A binder for this site on a gammaproteobacterial N-acetyltransferase domain-containing protein faces a mixed chemical problem. Acidic side chains and exposed backbone lie close to aromatic rings and prolines, so covering the nonpolar surface risks leaving polar groups without partners.

Target sequence: MNETTNQNTQKANYTLSPYEGVMSSEMIALFTQTFSDSEGEVEGKTIGSLVGDLLSTTPERELKGFVAKQDNRLIAGVLFTPLRFENGEVGYLLSPMATLTECQGKGVGQALINFGLEHLKQQGIELVFTYGDPNFYSRVGFQPVTEAQFKAPHTLSFPHGWLAQSLVGELTPIQGTSSCVQGLDSPAYW

Starting binder: DDLELFMEFIKEYKKAKKEYRKSEPKGKDEEITVKFPNGEELEVIYKDGRFRAFSEKFGNLRFFFS

Predicted complex (target, then binder):
Amino acid sequence: MNETTNQNTQKANYTLSPYEGVMSSEMIALFTQTFSDSEGEVEGKTIGSLVGDLLSTTPERELKGFVAKQDNRLIAGVLFTPLRFENGEVGYLLSPMATLTECQGKGVGQALINFGLEHLKQQGIELVFTYGDPNFYSRVGFQPVTEAQFKAPHTLSFPHGWLAQSLVGELTPIQGTSSCVQGLDSPAYW
Amino acid sequence: DDLELFMEFIKEYKKAKKEYRKSEPKGKDEEITVKFPNGEELEVIYKDGRFRAFSEKFGNLRFFFS
Repeated sequence: MNETTNQNTQKANYTLSPYEGVMSSEMIALFTQTFSDSEGEVEGKTIGSLVGDLLSTTPERELKGFVAKQDNRLIAGVLFTPLRFENGEVGYLLSPMATLTECQGKGVGQALINFGLEHLKQQGIELVFTYGDPNFYSRVGFQPVTEAQFKAPHTLSFPHGWLAQSLVGELTPIQGTSSCVQGLDSPAYW
Repeated sequence: DDLELFMEFIKEYKKAKKEYRKSEPKGKDEEITVKFPNGEELEVIYKDGRFRAFSEKFGNLRFFFS
């Protein structure tokens, strides 16, 4: 027996869609502002620069971005980029994720992530990672994994934030090292 | 058990950041210590335009969580 947990939510009036290149400036602004609100201005600028780098240096066919829009504004954004293992396996890394501060707590971020995961699944992607808050990401199908199961591209500062899910079945460990895209390829982000 | 403690530290860190913003501090430096029943402590610091958190067990938790 399955129950929806969303008994009291007012119907949200926003749309979900793939990211498009014309949105790049608004995407950067969304992440800068959201992280400034939560982490302070210095970290907001850092995350804004990360998004700019990801959007400008990741080949278009490898970048999988998704957005939520309300009243002609981006209110949430998420980026997925390849995580490549030595043995040729390719997974996708969810990073970063933002929901506009005044729009948080209403399920928008979860809906957007689930929208993106479904698109990745339809494109044949089987394995997704993220490096983040287990409290939040467990609600969208991620579970804790270890560096022994799946090596991160850099030594992790917070191993308990290393999370993964299979879009097709069970998680099976992958031997060998991995690499991320250029925009995430700094030890400071791990 | 370390995962559970880590998850609680993240919850308390997010709560402390939210309380700081509610107080409308105009960028004022601030430090708060959160004490847990098991004796662990989480220090939450706002300084130089950013939040940081520190615990002896997990180290610095400075920009990871949004």

Every structure and verdict here reflects a computer model's picture of the interface, and none comes from an experiment. Each mutant is built on and compared with the incumbent, the best design so far.

## Mutant 1: position 6

Swapping F to W at position 6, in the binder's helix, is predicted to impair binding severely. Tryptophan keeps phenylalanine's contacts with target P134, F158 and H160 and adds G161, but binder K11 leaves target N135. The larger ring may nudge the helix out of place.

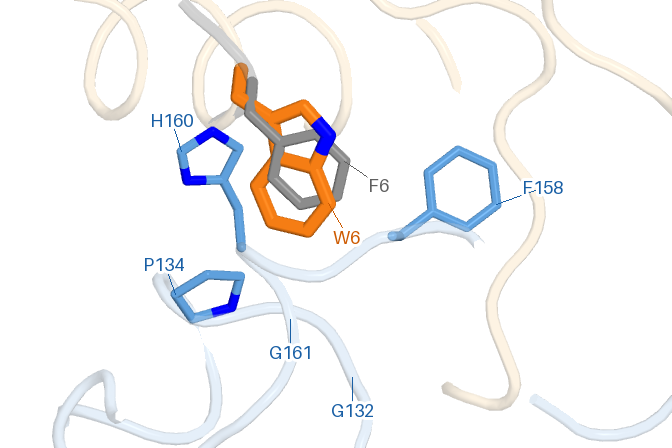
F to W at position 6, old side chain gray and new orange, with target residues including P134, F158 and H160 in blue. These views use one predicted model apiece and draw its polar contacts as dashes; the text counts only contacts that most of the models share.

## Mutant 2: positions 17, 49 and 65

Combining K to N at position 17, G to Y at 49 and F to G at 65 is far inferior by the score. In the incumbent, helical K17 forms a salt bridge with target E39, loop G49 bonds to the backbone of target E41 and V42, and tail F65 grazes target G132. The mutant cannot be placed reliably, so contacts cannot assign blame.

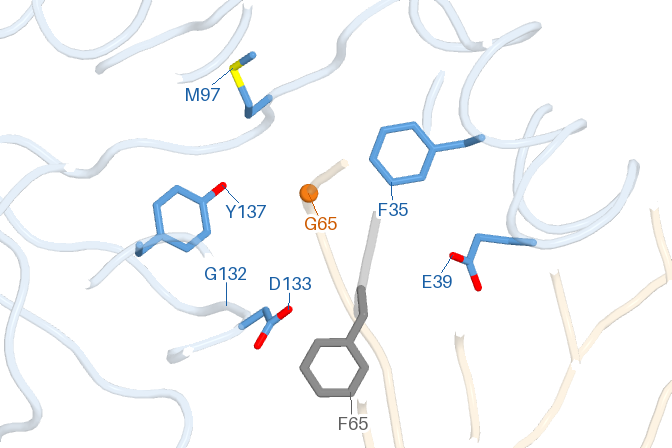
F to G at position 65, overlaid on the earlier pose near target F35, M97 and Y137.

## Mutant 3: position 63

F to R at position 63, in the binder's tail, is predicted to be tolerated. Phenylalanine only brushes target E43, whereas arginine forms a salt bridge with it and bonds to the backbone of target A188. The cost of removing water from these charges may cancel the gain. The incumbent stays.

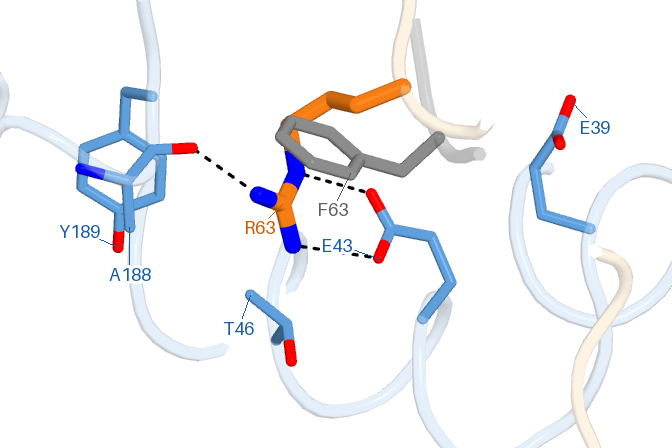
F to R at position 63, beside target E43 and A188.

## Mutant 4: position 64

F to L at position 64 leaves the score essentially unchanged and is not kept. This tail position goes from having no stable partner to resting against target Y189, while binder R62 meets target F158. Extra contacts need not make a better design.

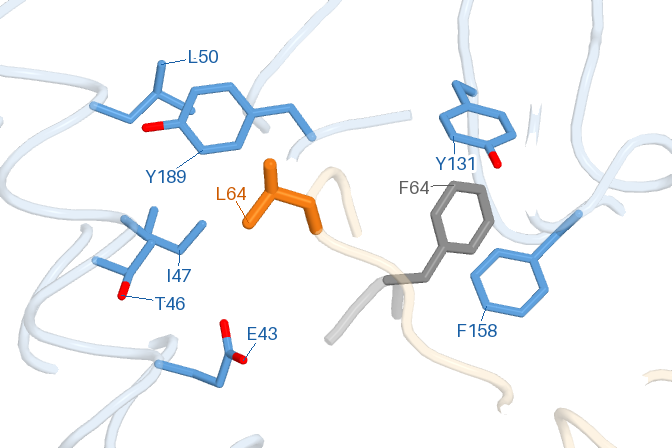
F to L at position 64, with target I47, L50 and Y189.

## Mutant 5: position 6

F to Q at position 6 is predicted to be very damaging. Glutamine still reaches target F158 and hydrogen-bonds to H160, but loses P134. Binder L3, I10 and K11 also give up contacts, suggesting that a ring of phenylalanine's size helps seat the whole helix.

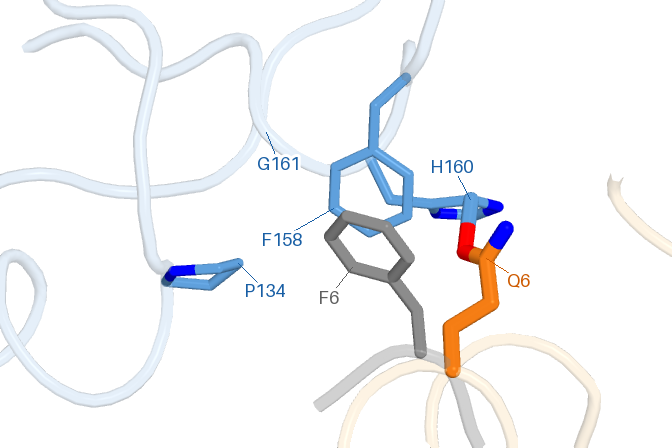
F to Q at position 6, among target P134, F158 and H160.

## Mutant 6: position 7

M to K at position 7 is predicted to improve binding, and this mutant becomes the incumbent. Both helix residues lie against target P134 and N135 and make the same backbone hydrogen bond, so local contacts do not explain the gain. Elsewhere, binder D2 picks up target H160, and binder R62 picks up target F158. Added positive charge may suit this acidic site.

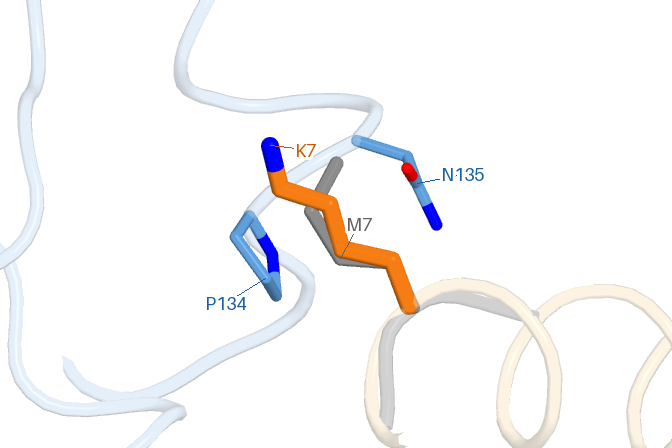
M to K at position 7, next to target P134 and N135.

## Mutant 7: position 66

S to N at position 66, the binder's C-terminus, scores about level with the incumbent and is set aside. Serine skims target F35 and M97. Asparagine nestles against target P96, M97 and Y137 and bonds to T130 and the L94 backbone. Binder R62 loses target F158, which may offset these additions.

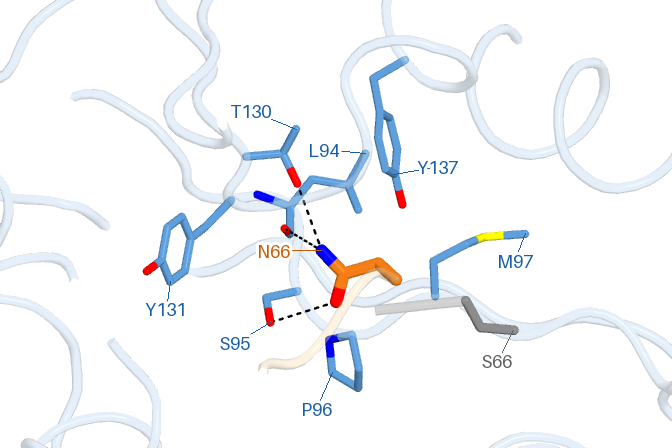
S to N at position 66, with the old binder overlaid on the new pose near target L94, M97 and T130.

## Mutant 8: positions 48 and 66

Pairing D to P at position 48 with S to N at 66 is predicted to impair binding greatly. Loop residue 48 loses its slight contact with target V42, N66 makes only glancing contacts, and binder R50 and F51 stop packing against target V42 and E39, respectively. Since N66 alone is tolerated, proline is the likelier cause, perhaps by distorting the loop.

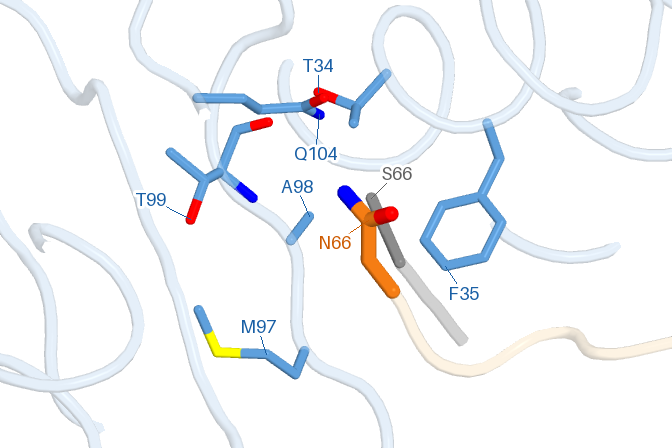
S to N at position 66, near target T34, F35 and M97.

## Mutant 9: positions 6 and 50

With F to M at position 6 and R to Q at 50, the mutant is inferior by the score. Methionine loses target P134. On the binder's third strand, glutamine trades a salt bridge with target E43 for hydrogen bonds to the backbone of target E39, V42 and E43. Either loss could matter.

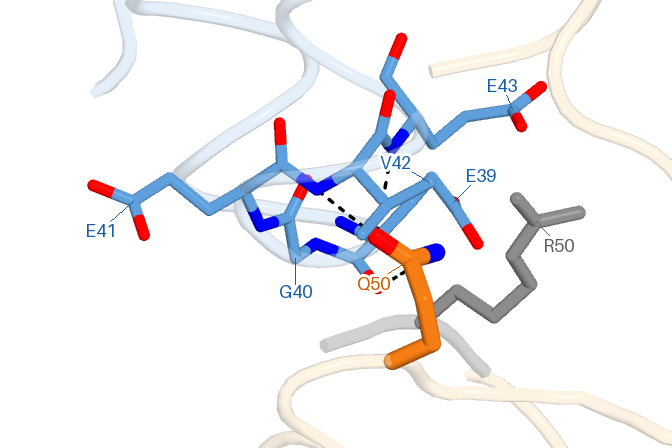
R to Q at position 50, alongside target E39 through E43.

## Mutant 10: positions 60 and 65

Together, N to V at position 60 and F to M at 65 are predicted to be advantageous, and both carry forward. The old residues hardly engage the target. Now V60, on the fourth strand, pairs its backbone with target S157, and M65 settles against target M97, F136 and Y137. Binder F64 also gains target L50 and P96. Valine's preference for strands and methionine's flexibility may both help, but neither is tested alone.

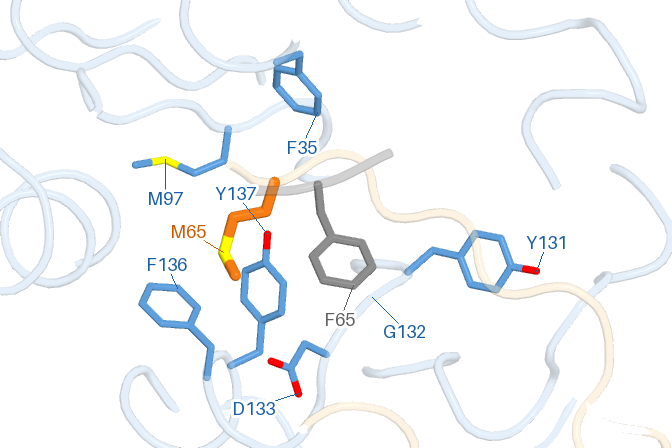
F to M at position 65, with target M97, F136 and Y137.

## Mutant 11: positions 49, 65 and 66

G to M at position 49, M to V at 65 and S to D at 66 are jointly predicted to be highly damaging. M49 loses the backbone bond to target V42, and the shorter V65 gives up methionine's packing. In this incumbent, S66 hydrogen-bonds to target T34, S38, M97 and T99, and aspartate keeps none of those bonds. The tail appears unseated, though the blame cannot be divided.

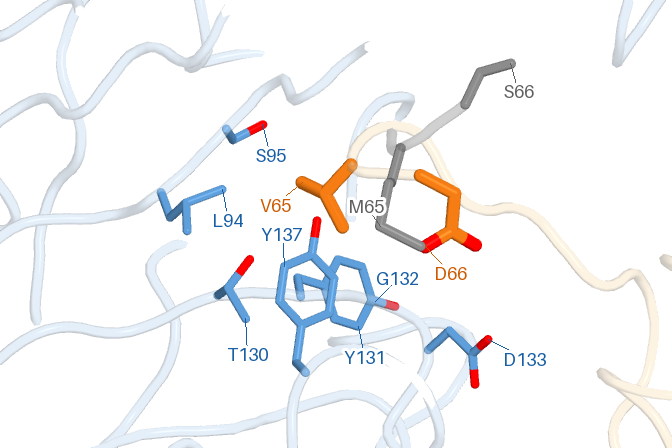
S to D at position 66 and M to V at 65, near target S95, Y131, D133 and Y137.

## Mutant 12: positions 10, 21 and 32

The mutant with I to V at position 10, R to W at 21 and I to V at 32 is superior by the score and takes over as incumbent. In the helix, V10 retains target D133 but drops P134. W21 keeps arginine's bond to the target S38 backbone, adds one to D37, and lies against S38 and G40. Strand residue 32 has no lasting contact either way. A broad ring covering exposed backbone is a plausible benefit, but its contribution is not isolated.

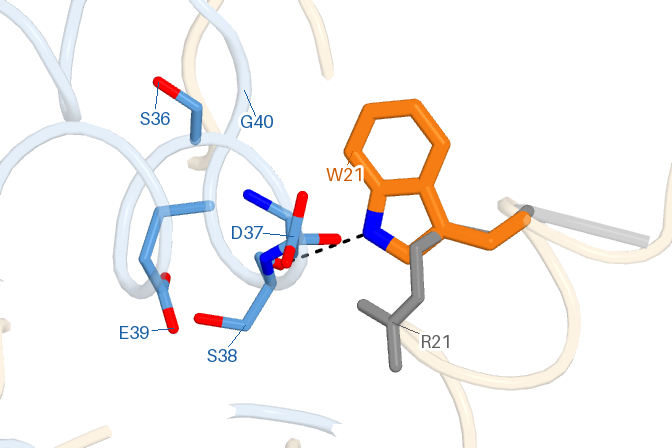
R to W at position 21, beside target D37, S38 and G40.

## Mutant 13: position 58

F to L at position 58, on the fourth strand, is predicted to impair binding. Phenylalanine rests on target H160, while leucine merely brushes it and its neighbors. A flat aromatic face probably matches the histidine better than a branched chain does.

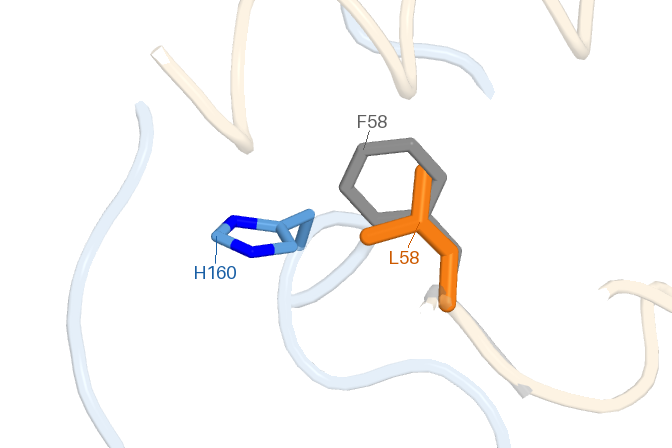
F to L at position 58, with target H160.

## Mutant 14: positions 6 and 64

F to T at position 6 plus F to W at 64 is markedly inferior by the score. Threonine loses target P134 and G161. Tryptophan keeps target I47 and Y189 and gains F35, but gives up L50, P96 and a backbone bond to M97. One residue may be too small and the other too large.

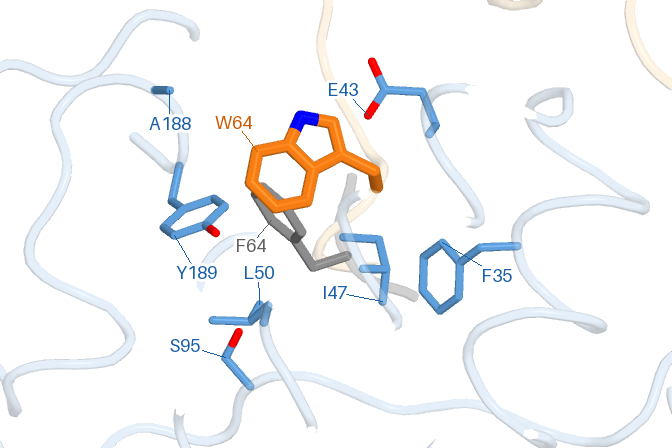
F to W at position 64, among target F35, I47, L50 and Y189.

## Mutant 15: positions 13 and 62

Swapping Y to L at position 13 and R to N at 62 is predicted to be damaging. Helix residue 13 loses only a faint contact with target E39. In the tail, short, neutral asparagine forfeits arginine's salt bridge to target E43 and its bond to the A188 backbone, which looks like the greater loss, though the swaps are not separated.

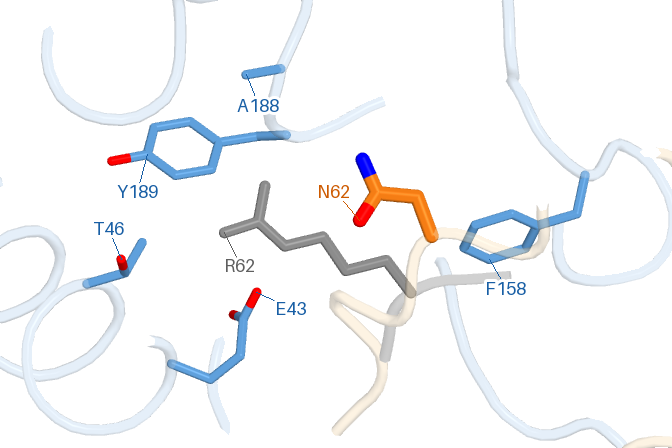
R to N at position 62, with target E43, F158 and A188.

## Mutant 16: positions 2 and 46

D to S at position 2 with Y to K at 46 is predicted to impair binding sharply. At the start of the helix, serine replaces packing against target H160 with a hydrogen bond. On the second strand, lysine loses tyrosine's contact with target G40. Binder F6 also loses target G161, yet these modest changes do not readily explain so large a drop.

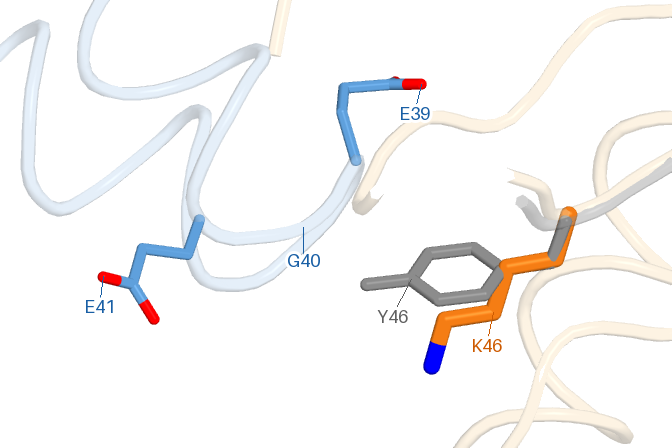
Y to K at position 46, near target E39, G40 and E41.

## Mutant 17: position 48

D to I at position 48 is far inferior by the score. Aspartate scarcely reaches target V42, isoleucine has no stable partner, and binder D2 loses target H160, so contacts explain little. Since the proline mutant also fares poorly, aspartate may support the turn that presents binder G49 to the target.

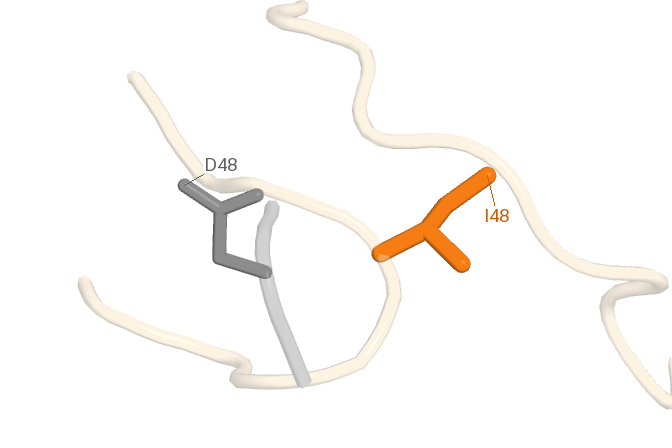
D to I at position 48, with the old binder overlaid on the new pose.

## The resulting design

The best design is mutant 12, far superior to the start by the score and with a confidently predicted interface. It carries K7, V10, W21, V32, V60 and M65.

Final binder: DDLELFKEFVKEYKKAKKEYWKSEPKGKDEEVTVKFPNGEELEVIYKDGRFRAFSEKFGVLRFFMS

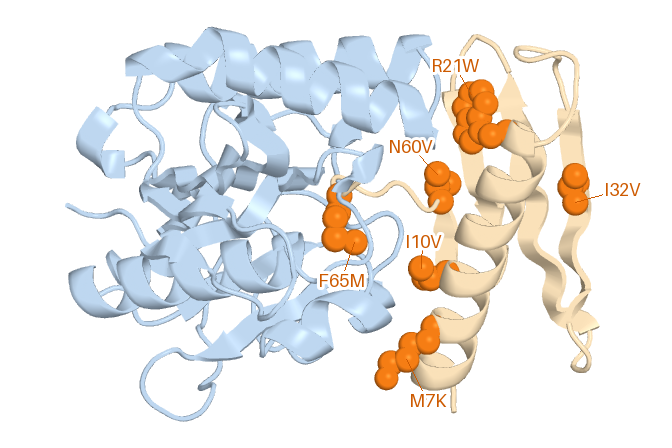
The final complex, with the target pale blue, the binder pale orange and side chains that differ from the start as orange spheres.

The predictions favor nonpolar side chains of well-matched size: phenylalanine at binder position 6 against target P134, F158 and H160, and another at 58 against H160. In the tail, the favored design sets F64 against target I47, L50, P96 and Y189, flexible M65 against target M97, F136 and Y137, and small, polar S66 among backbone partners.

Around these, the modelled interface answers target D133, E39 and E43 with positive binder residues K14, K17, R50 and R62, and lysine is preferred at position 7. Binder rings W21 and Y46 cover target G40, while binder G49, F51 and V60 pair with target backbone. Many of these roles rest on contacts or combined swaps alone.

The predictions argue against resizing position 6, removing the ring at 58, or replacing D48 with proline or isoleucine. They also give little reason to add contacts for their own sake, especially where that disturbs contacts already in place.